Residue replacements in a minibinder against an IS200-like transposase

Our target is an IS200-like transposase protein from Clostridium. The site is a mostly helical surface, with a hydrophobic patch, several charged residues and some contributions from loops.

Target sequence: MVTPKRIWFPGATYHITARGNRKQEIFRDKQDFIVYLAILKDCLEYYKDDKYEIIAYCLMTNHVHILIKTTVREISDFIQRLHSMYARYFNKKYNYVGHLWQDKFYAELIKSNKQMLDTSRYIHLNPAKAKIVKKPEEYKWSSYAMYIGKREEKIISTEMVLSLFEELTYYGQNDNDYGNNKAHKKARKKDHKNNQNNNECMKRERELYRRYVETYFETSSEVQPKNGCTSEEDPKNGCTSEAQ

Starting binder, 66 residues: MNYLNLFLNILIVVRDVEGDELTPEELDEEYRFYKKEFKRYYGVDLEKQGYSFEKLQKVAEEIKKQ

Predicted complex (target, then binder):
């Protein structure tokens, strides 16, 4: 089969979406989520010399989202191993006949810092928007709790997104009037980040990220705000259709 | 070989996601469940390969940074 080659370069980062065939649930119980994550961890170990980095994930009952940076090897081998191993587990457990996954996974190249932030927010808000949980941090099968410091960082690295929050704060300053006191106020708000270790250095960035995610969710889930909310709040494509 | 490492990663993930919610007895039940499923689905009996539950659990706890 000849398919168009995906654009790839060292550092290419993708938003991966993969779905079960015929809207099938790919996770039917808690153990299925655990096995998927264990296989994901095994794939990172198997490809350790290729330096894949998981930035964010969310495992929904019938699809998965993974935000992943590639460095040495393009993405297809990693995803094929991950999903082949999970499908073997699933097929044996449930006596499933057929292909668990749709043949093609979706891979969207991340082209900007804005798109990186928007995509991470979209991924982390999936369970709350689907009303599976009231707060995004309550969903065990996403990376969000690690971003806001409520769980220890495992499997993923939050730094690529959280460091952009320092940039985002500075970007707000760049668009601002340089002659007003905005830079002075940002310096005061940054007092909290300059502490002992990496987690404490990132404490302010984690809080800024939490607000970035949760303020957007509160605004987009309200009914009938008048001005300014209409076109941005398309639930399916709300934030992502504006992502760069 | 890969099966042992996959099983250890399962225990690590259980600890990472549910460790604060499980008593030692409940964690032991999770181990026994996955051991049985592993034998059923992959044909691998970790205890016949010389790995006791206590040994595997101790190794998984010491690798908890993964």
């Amino acid at each position: 089969m000849v398919t168009p080659k995906r654009i790839w370069f060292p550092g290419a980062t993708y938003h991966i979406t993969a779905r079960g065939n015929r809207k099938q649930e790919i996770f039917r119980d808690k153990q299925d989520f655990i096995v998927y994550l264990a296989i994901l961890k095994d794939c990172l170990e198997y490809y350790k010399d290729d330096k894949y980095e998981i930035i964010a994930y969310c495992l929904m009952t019938n699809h998965v989202h993974i935000l992943i940076k590639t460095t040495v090897r393009e993405i297809s081998d990693f995803i094929q191993r991950l999903h082949s191993m999970y499908a073997r587990y699933f097929n044996k457990k449930y006596n499933y006949v057929g292909h668990l996954w749709q043949d093609k996974f979706y891979a969207e190249l991340i082209k900007s810092n804005k798109q990186m932030l928007d995509t991470s927010r979209y991924i982390h808000l999936n369970p709350a928007k689907a009303k599976i949980v009231k707060k995004p941090e309550e969903y065990k099968w996403s990376s969000y709790a690690m971003y806001i410091g409520k769980r220890e960082e495992k499997i993923i690295s939050t730094e690529m997104v959280l460091s952009l929050f320092e940039e985002l704060t500075y970007y707000g300053q760049n668009d601002n009037d340089y002659g007003n006191n905005k830079a002075h106020k940002k310096a005061r708000k940054k007092d909290h980040k300059n502490n002992q270790n990496n987690n404490e250095c990132m404490k302010r960035e984690r809080e800024l990220y939490r607000r970035y995610v949760e303020t957007y969710f509160e605004t987009s889930s309200e009914v009938q705000p008048k001005n300014g909310c209409t076109s941005e709040e398309d639930p399916k494509n709300g934030c992502t259709s504006e992502a760069q | 070989m890969n099966y042992l490492n996959l099983f250890l990663n399962i225990l690590i993930v259980v600890r990472d996601v549910e460790g604060d919610e499980l008593t030692p007895e409940e964690l032991d039940e999770e181990y026994r469940f996955y051991k049985k499923e592993f034998k059923r689905y992959y044909g691998v009996d970790l205890e016949k390969q010389g790995y006791s539950f206590e040994k595997l659990q101790k190794v998984a706890e010491e690798i908890k940074k993964q």

Every structure and binding effect we discuss is computed, not measured.

The binder's first helix lies across the target's Ile34, Leu37, Ala38 and Ile39, reaching target Glu45 at one end and target Lys30 and Lys140 at the other. Its second helix meets the target's Gln31, Lys92 and Lys93. Replacements are always in the binder, and each candidate is built from and compared with the baseline, the best design so far.

Candidate 1 is Asn9Arg, in the first helix, where asparagine rests against the target's Ala38 and Lys41 and hydrogen-bonds to its Glu45. The replacement is predicted to be very harmful. No reliable bound arrangement emerges, so we can only suspect that arginine is too long, or too positive beside target Lys41.

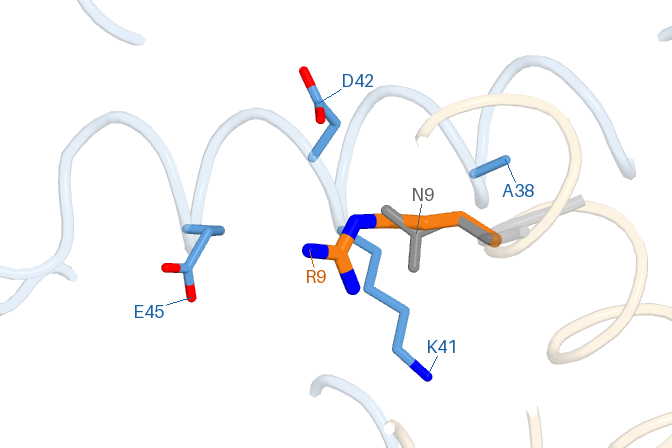
Asn9Arg, with the old side chain gray, the new one orange, and target Ala38, Lys41, Asp42 and Glu45 blue. Dashes in these pictures mark polar contacts in a single prediction; only those that persist from model to model count as bonds in the text.

Candidate 2, Ile10Val, shortens the next residue, which also touches target Ala38. This is predicted to be harmless, but no gain, so the baseline stays. Valine still reaches that alanine, suggesting that isoleucine's extra carbon adds little.

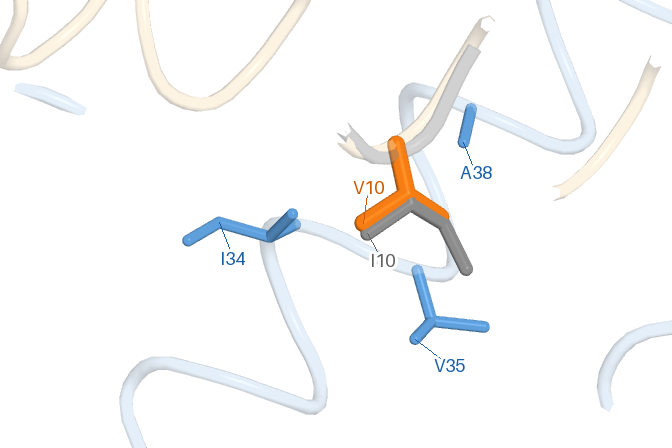
Ile10Val beside target Ile34, Val35 and Ala38.

Candidate 3 takes us along the first helix to Asp16Phe, where aspartate lies against target Lys154. We get a strongly harmful prediction. The binder cannot be placed with confidence, leaving no contacts to explain it; perhaps a bulky ring is a poor substitute for an acid near lysine.

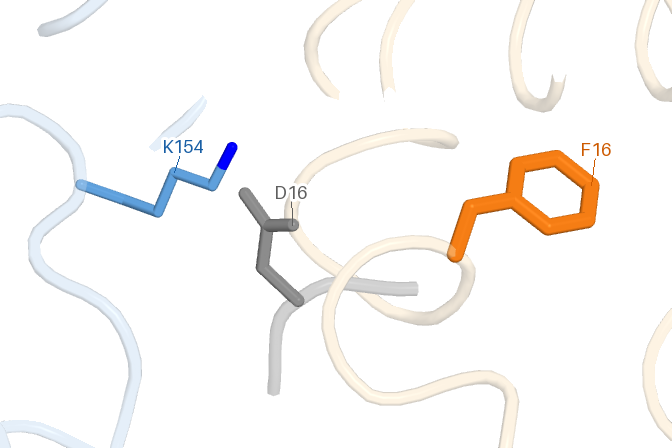
Asp16Phe laid onto the baseline's pose, with target Lys154.

Candidate 4 is Leu6Val+Glu18Trp, both in the first helix. The leucine covers target Ala38 and Ile39, while the glutamate forms a salt bridge with target Lys30. Together, the replacements are predicted to be very harmful. The binding geometry becomes uncertain, and we cannot separate reduced hydrophobic reach at one position from added bulk and lost charge at the other.

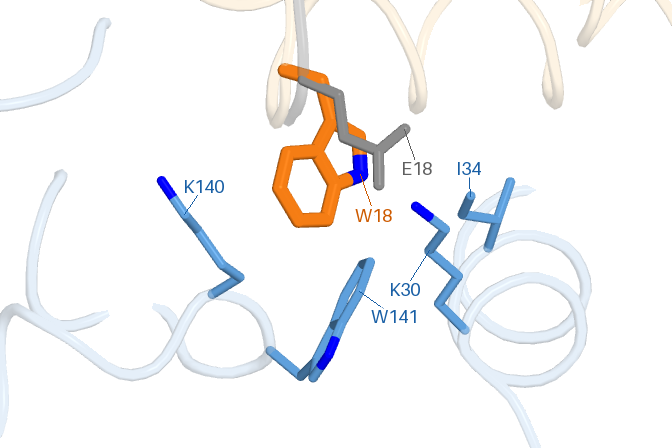
Glu18Trp with target Lys30, Ile34, Lys140 and Trp141.

Candidate 5, Glu18Arg+Lys64Leu, changes that same partner of target Lys30, plus a third-helix lysine that grazes target Lys154. The pair is predicted to be harmful. Leucine makes similarly faint contact, but arginine puts a positive charge near target Lys30. Repulsion is the likely cause, although neither replacement is tested alone.

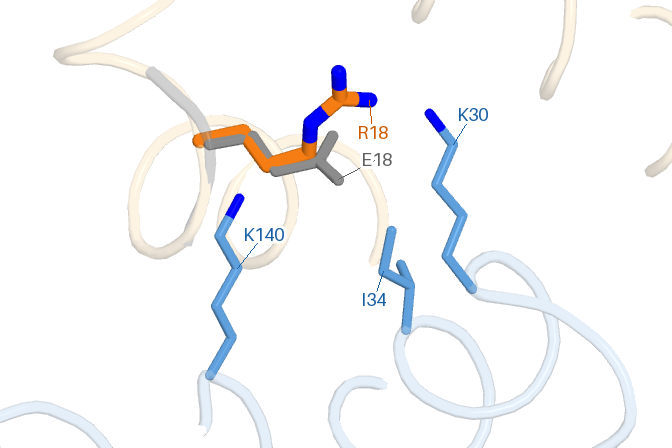
Glu18Arg with target Lys30, Ile34 and Lys140.

Candidate 6 is Tyr41Ile, in the second helix. The tyrosine leans on target Lys92 and Lys93, with a backbone hydrogen bond to the former. The change is predicted to be very helpful, and becomes our baseline. Isoleucine gives up the hydrogen bond, keeps both lysine contacts and adds target Tyr89. Elsewhere, binder Val17 gains contact with target Ile34, and binder Glu37 with target Gln31. A compact hydrophobic side chain may let both helices settle more snugly.

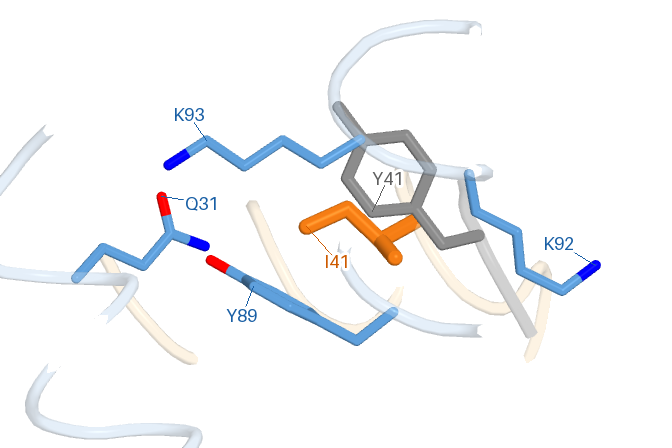
Tyr41Ile among target Gln31, Tyr89, Lys92 and Lys93.

Candidate 7, Gln57Lys, alters a third-helix residue with no consistent target contact. It is predicted to be helpful, and we carry it forward. The lysine finds no lasting partner on the target either, though binder Glu37 gains a hydrogen bond to target Gln31. The benefit may therefore be indirect.

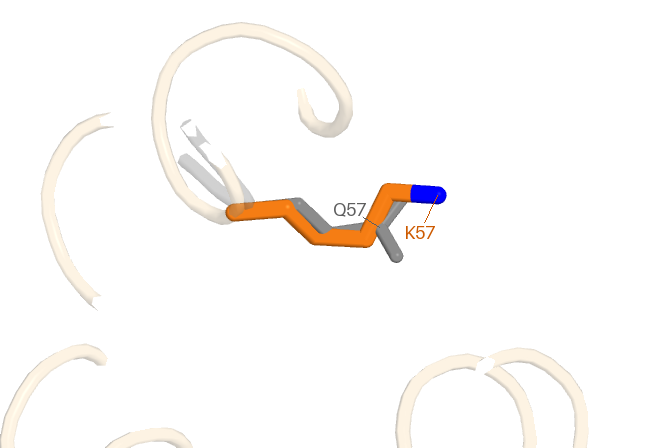
Gln57Lys, with no target residue close enough to draw.

Candidate 8 is Glu18Ser+Ile41Asp. The glutamate pairs with target Lys30, and the isoleucine touches target Tyr89, Lys92 and Lys93. Here the predicted effect is severely harmful. Serine only brushes target Lys30 and Lys140. Aspartate keeps target Tyr89 but loses both lysines, and it hydrogen-bonds to target Gln31 while binder Glu37 stops doing so. Lost packing and the missing salt bridge could both contribute.

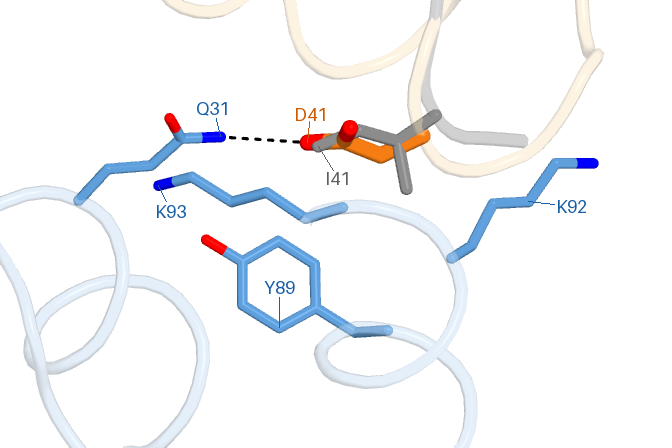
Ile41Asp with target Gln31, Tyr89, Lys92 and Lys93.

Candidate 9, Ile63Lys, concerns another third-helix position without sustained target contact. The swap is predicted to be harmless, leaving the baseline unchanged. Lysine forms a salt bridge with target Glu45, and binder Tyr3 hydrogen-bonds to target Arg88. Such polar contacts may only just repay the cost of shedding water.

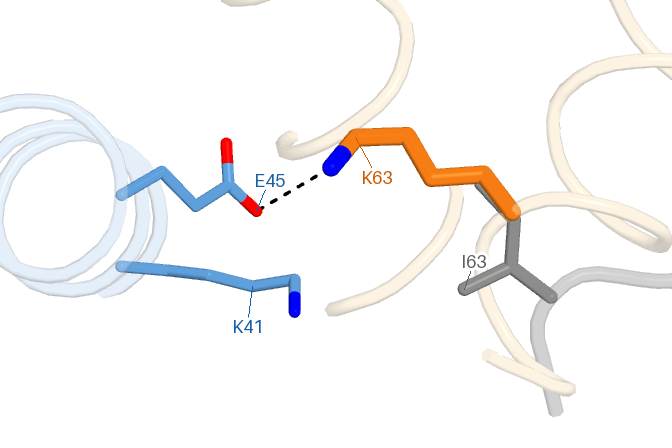
Ile63Lys near target Lys41 and Glu45.

Candidate 10 is Glu37Phe+Ile41His, in the second helix. The glutamate hydrogen-bonds to target Gln31, and the isoleucine sits against target Tyr89, Lys92 and Lys93. This combination is predicted to be very harmful. Phenylalanine takes over target Tyr89 and Lys93, histidine retains only target Lys92, and binder Tyr34 loses target Ile34. The two rings may disturb the helix's seating, but we cannot apportion blame.

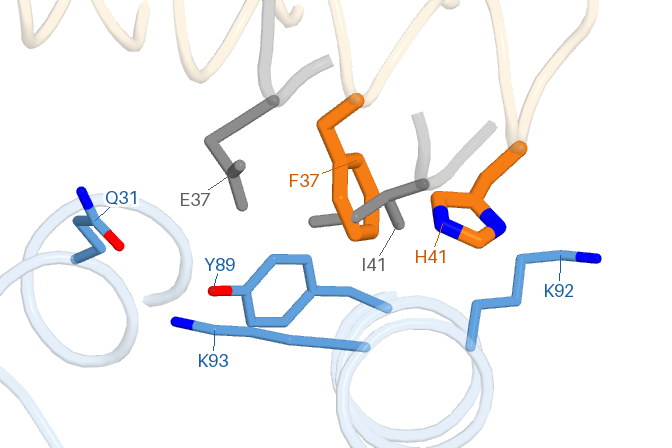
Glu37Phe+Ile41His with target Gln31, Tyr89, Lys92 and Lys93.

Candidate 11, Asn5Arg, sits early in the first helix, where the baseline's asparagine just skims target Asp42. The prediction is neutral, so the baseline holds. Arginine lies against target Glu45 without forming a salt bridge, which may be why its charge brings no clear benefit.

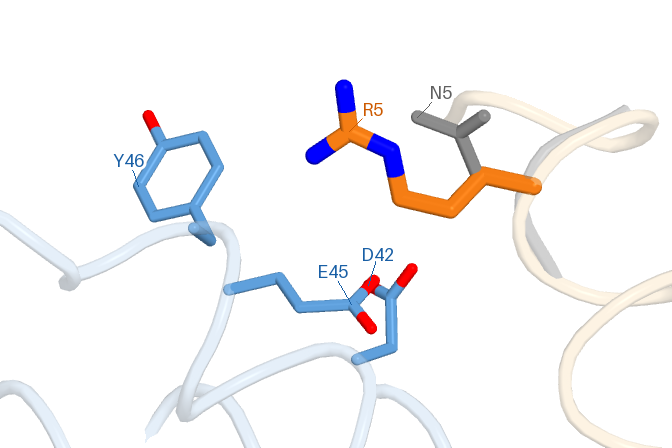
Asn5Arg beside target Asp42, Glu45 and Tyr46.

Candidate 12 is Val17Tyr, at a first-helix valine touching target Lys140 and Trp141. It is predicted to be harmless, and is not adopted. Tyrosine reaches the target's Leu37, Trp141 and Met146, hydrogen-bonds to its Tyr57 and makes a backbone hydrogen bond with its Lys140. There seems to be room for a ring, but why these additions bring no gain is unclear.

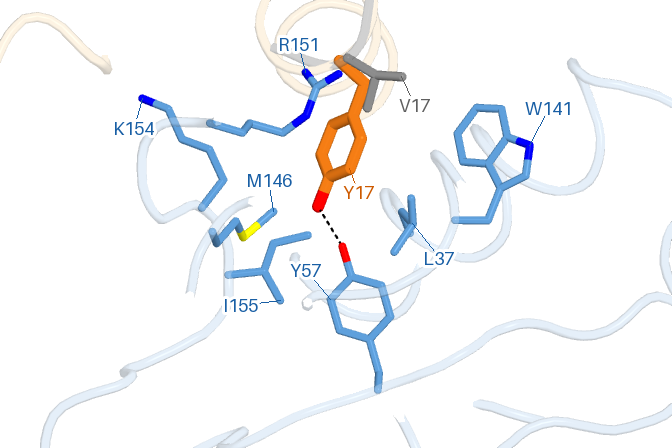
Val17Tyr with target residues including Leu37, Tyr57, Trp141 and Met146.

Candidate 13, Asn9Gly+Glu18Tyr, replaces the asparagine contacting target Ala38, Lys41 and Glu45, and the glutamate paired with target Lys30. The two together are predicted to be harmless, and we keep the baseline. Glycine scarcely reaches target Ala38, while tyrosine rests on target Lys140 and Trp141. New packing may offset the lost polar contacts, or those contacts may simply be dispensable.

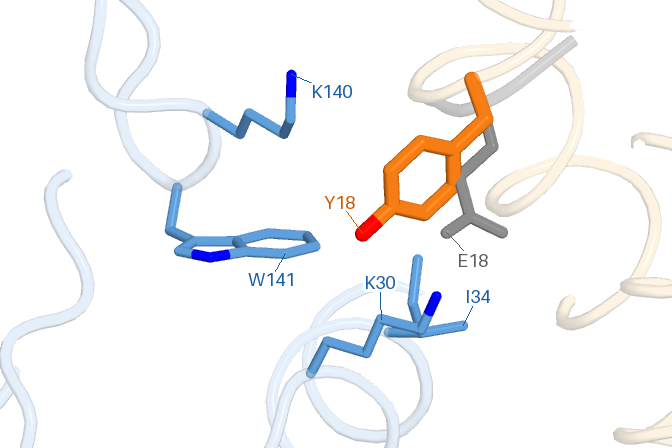
Glu18Tyr with target Lys30, Ile34, Lys140 and Trp141.

Candidate 14 is Asn5Arg+Lys64Arg. Both old residues make only glancing contacts, asparagine with target Asp42, and lysine with target Glu152 and Lys154. This pair is predicted to be helpful, and becomes the baseline. Binder Arg5 forms salt bridges with target Asp42 and Glu45, though near the positive target Arg81. Binder Arg64 makes a backbone hydrogen bond with target Lys154 despite their like charges, and binder Tyr3 hydrogen-bonds to target Arg88. Since Asn5Arg alone is neutral, we infer that Lys64Arg matters, by itself or in combination.

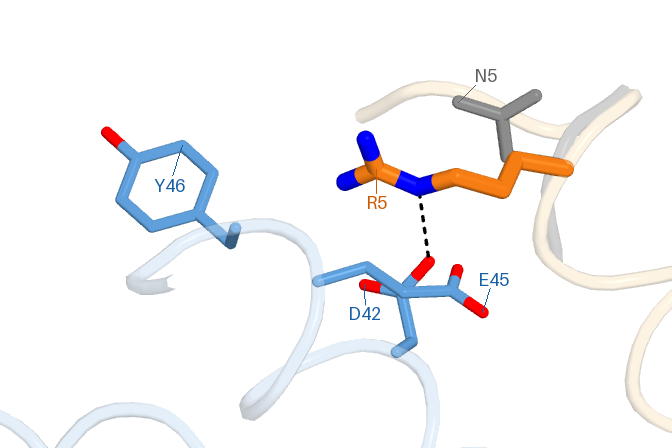
Asn5Arg with target Asp42, Glu45 and Tyr46.

Candidate 15, Asn9His+Glu18Asp, revisits the asparagine against target Ala38, Lys41 and Glu45, and the glutamate at target Lys30. The predicted effect is neutral, and the baseline stands. Histidine trades target Glu45 for hydrogen bonds to target Asp42, while aspartate bridges target Lys30 and Lys140. Binder Asp16 gains a salt bridge to target Lys154, but binder Arg64 loses its hydrogen bond there, and binder Arg5 its bridge to target Glu45. Gains and losses plausibly cancel.

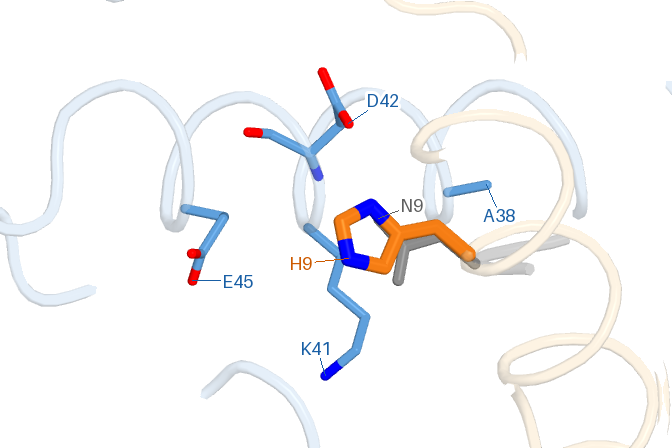
Asn9His among target Ala38, Lys41, Asp42 and Glu45.

Candidate 16 is Glu18Asp alone, shortening the acid paired with target Lys30. It is predicted to be harmless, and is not carried forward. Aspartate forms salt bridges with both target Lys30 and Lys140, so apparently either acid serves, and a second partner adds little.

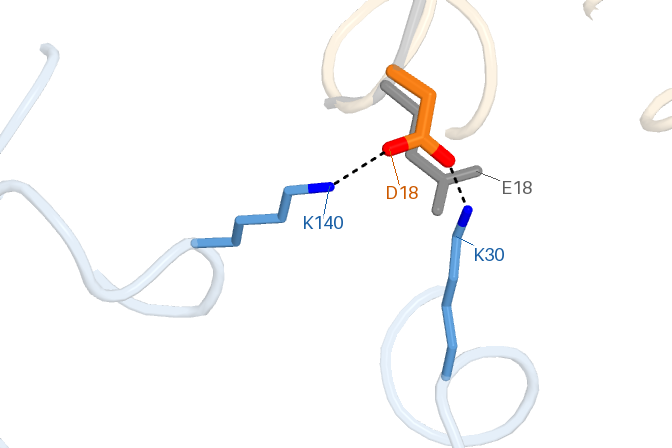
Glu18Asp with target Lys30 and Lys140.

Our best design overall is candidate 14, carrying Asn5Arg+Tyr41Ile+Gln57Lys+Lys64Arg. It is predicted to be far better than the start, and its interface is modelled with confidence.

Final sequence: MNYLRLFLNILIVVRDVEGDELTPEELDEEYRFYKKEFKRIYGVDLEKQGYSFEKLKKVAEEIRKQ

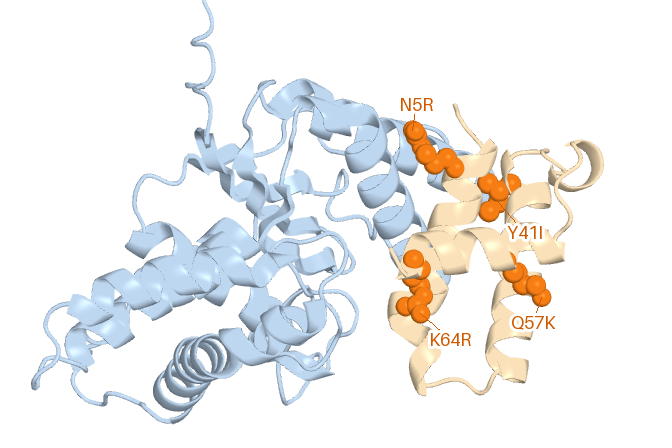
The final complex, with the target pale blue, the binder pale orange, and side chains that differ from the start as orange spheres.

So what does this target want? The predictions favor a first helix that lays hydrophobic Leu6, Ile10, Val13, Val14 and Val17 over the patch around target Ile34 and Ala38, with binder acids at 18, 21 and 30 facing target Lys30 and Lys140. In the second helix, they favor compact, hydrophobic isoleucine at binder position 41, the clearest single gain, with Glu37 hydrogen-bonding to target Gln31. They also favor lysine at binder position 57, and arginines at 5 and 64 together.

The binder tolerates valine at 10, tyrosine at 17 and aspartate at 18, as well as glycine or histidine at 9 and tyrosine at 18 in the pairs we have seen. The predictions argue against arginine at 9 and phenylalanine at 16. With less certainty, because the replacements come in pairs, they also discourage arginine at 18, aspartate or histidine at 41, and Leu6Val+Glu18Trp. Extra contacts alone do not guarantee better predicted binding.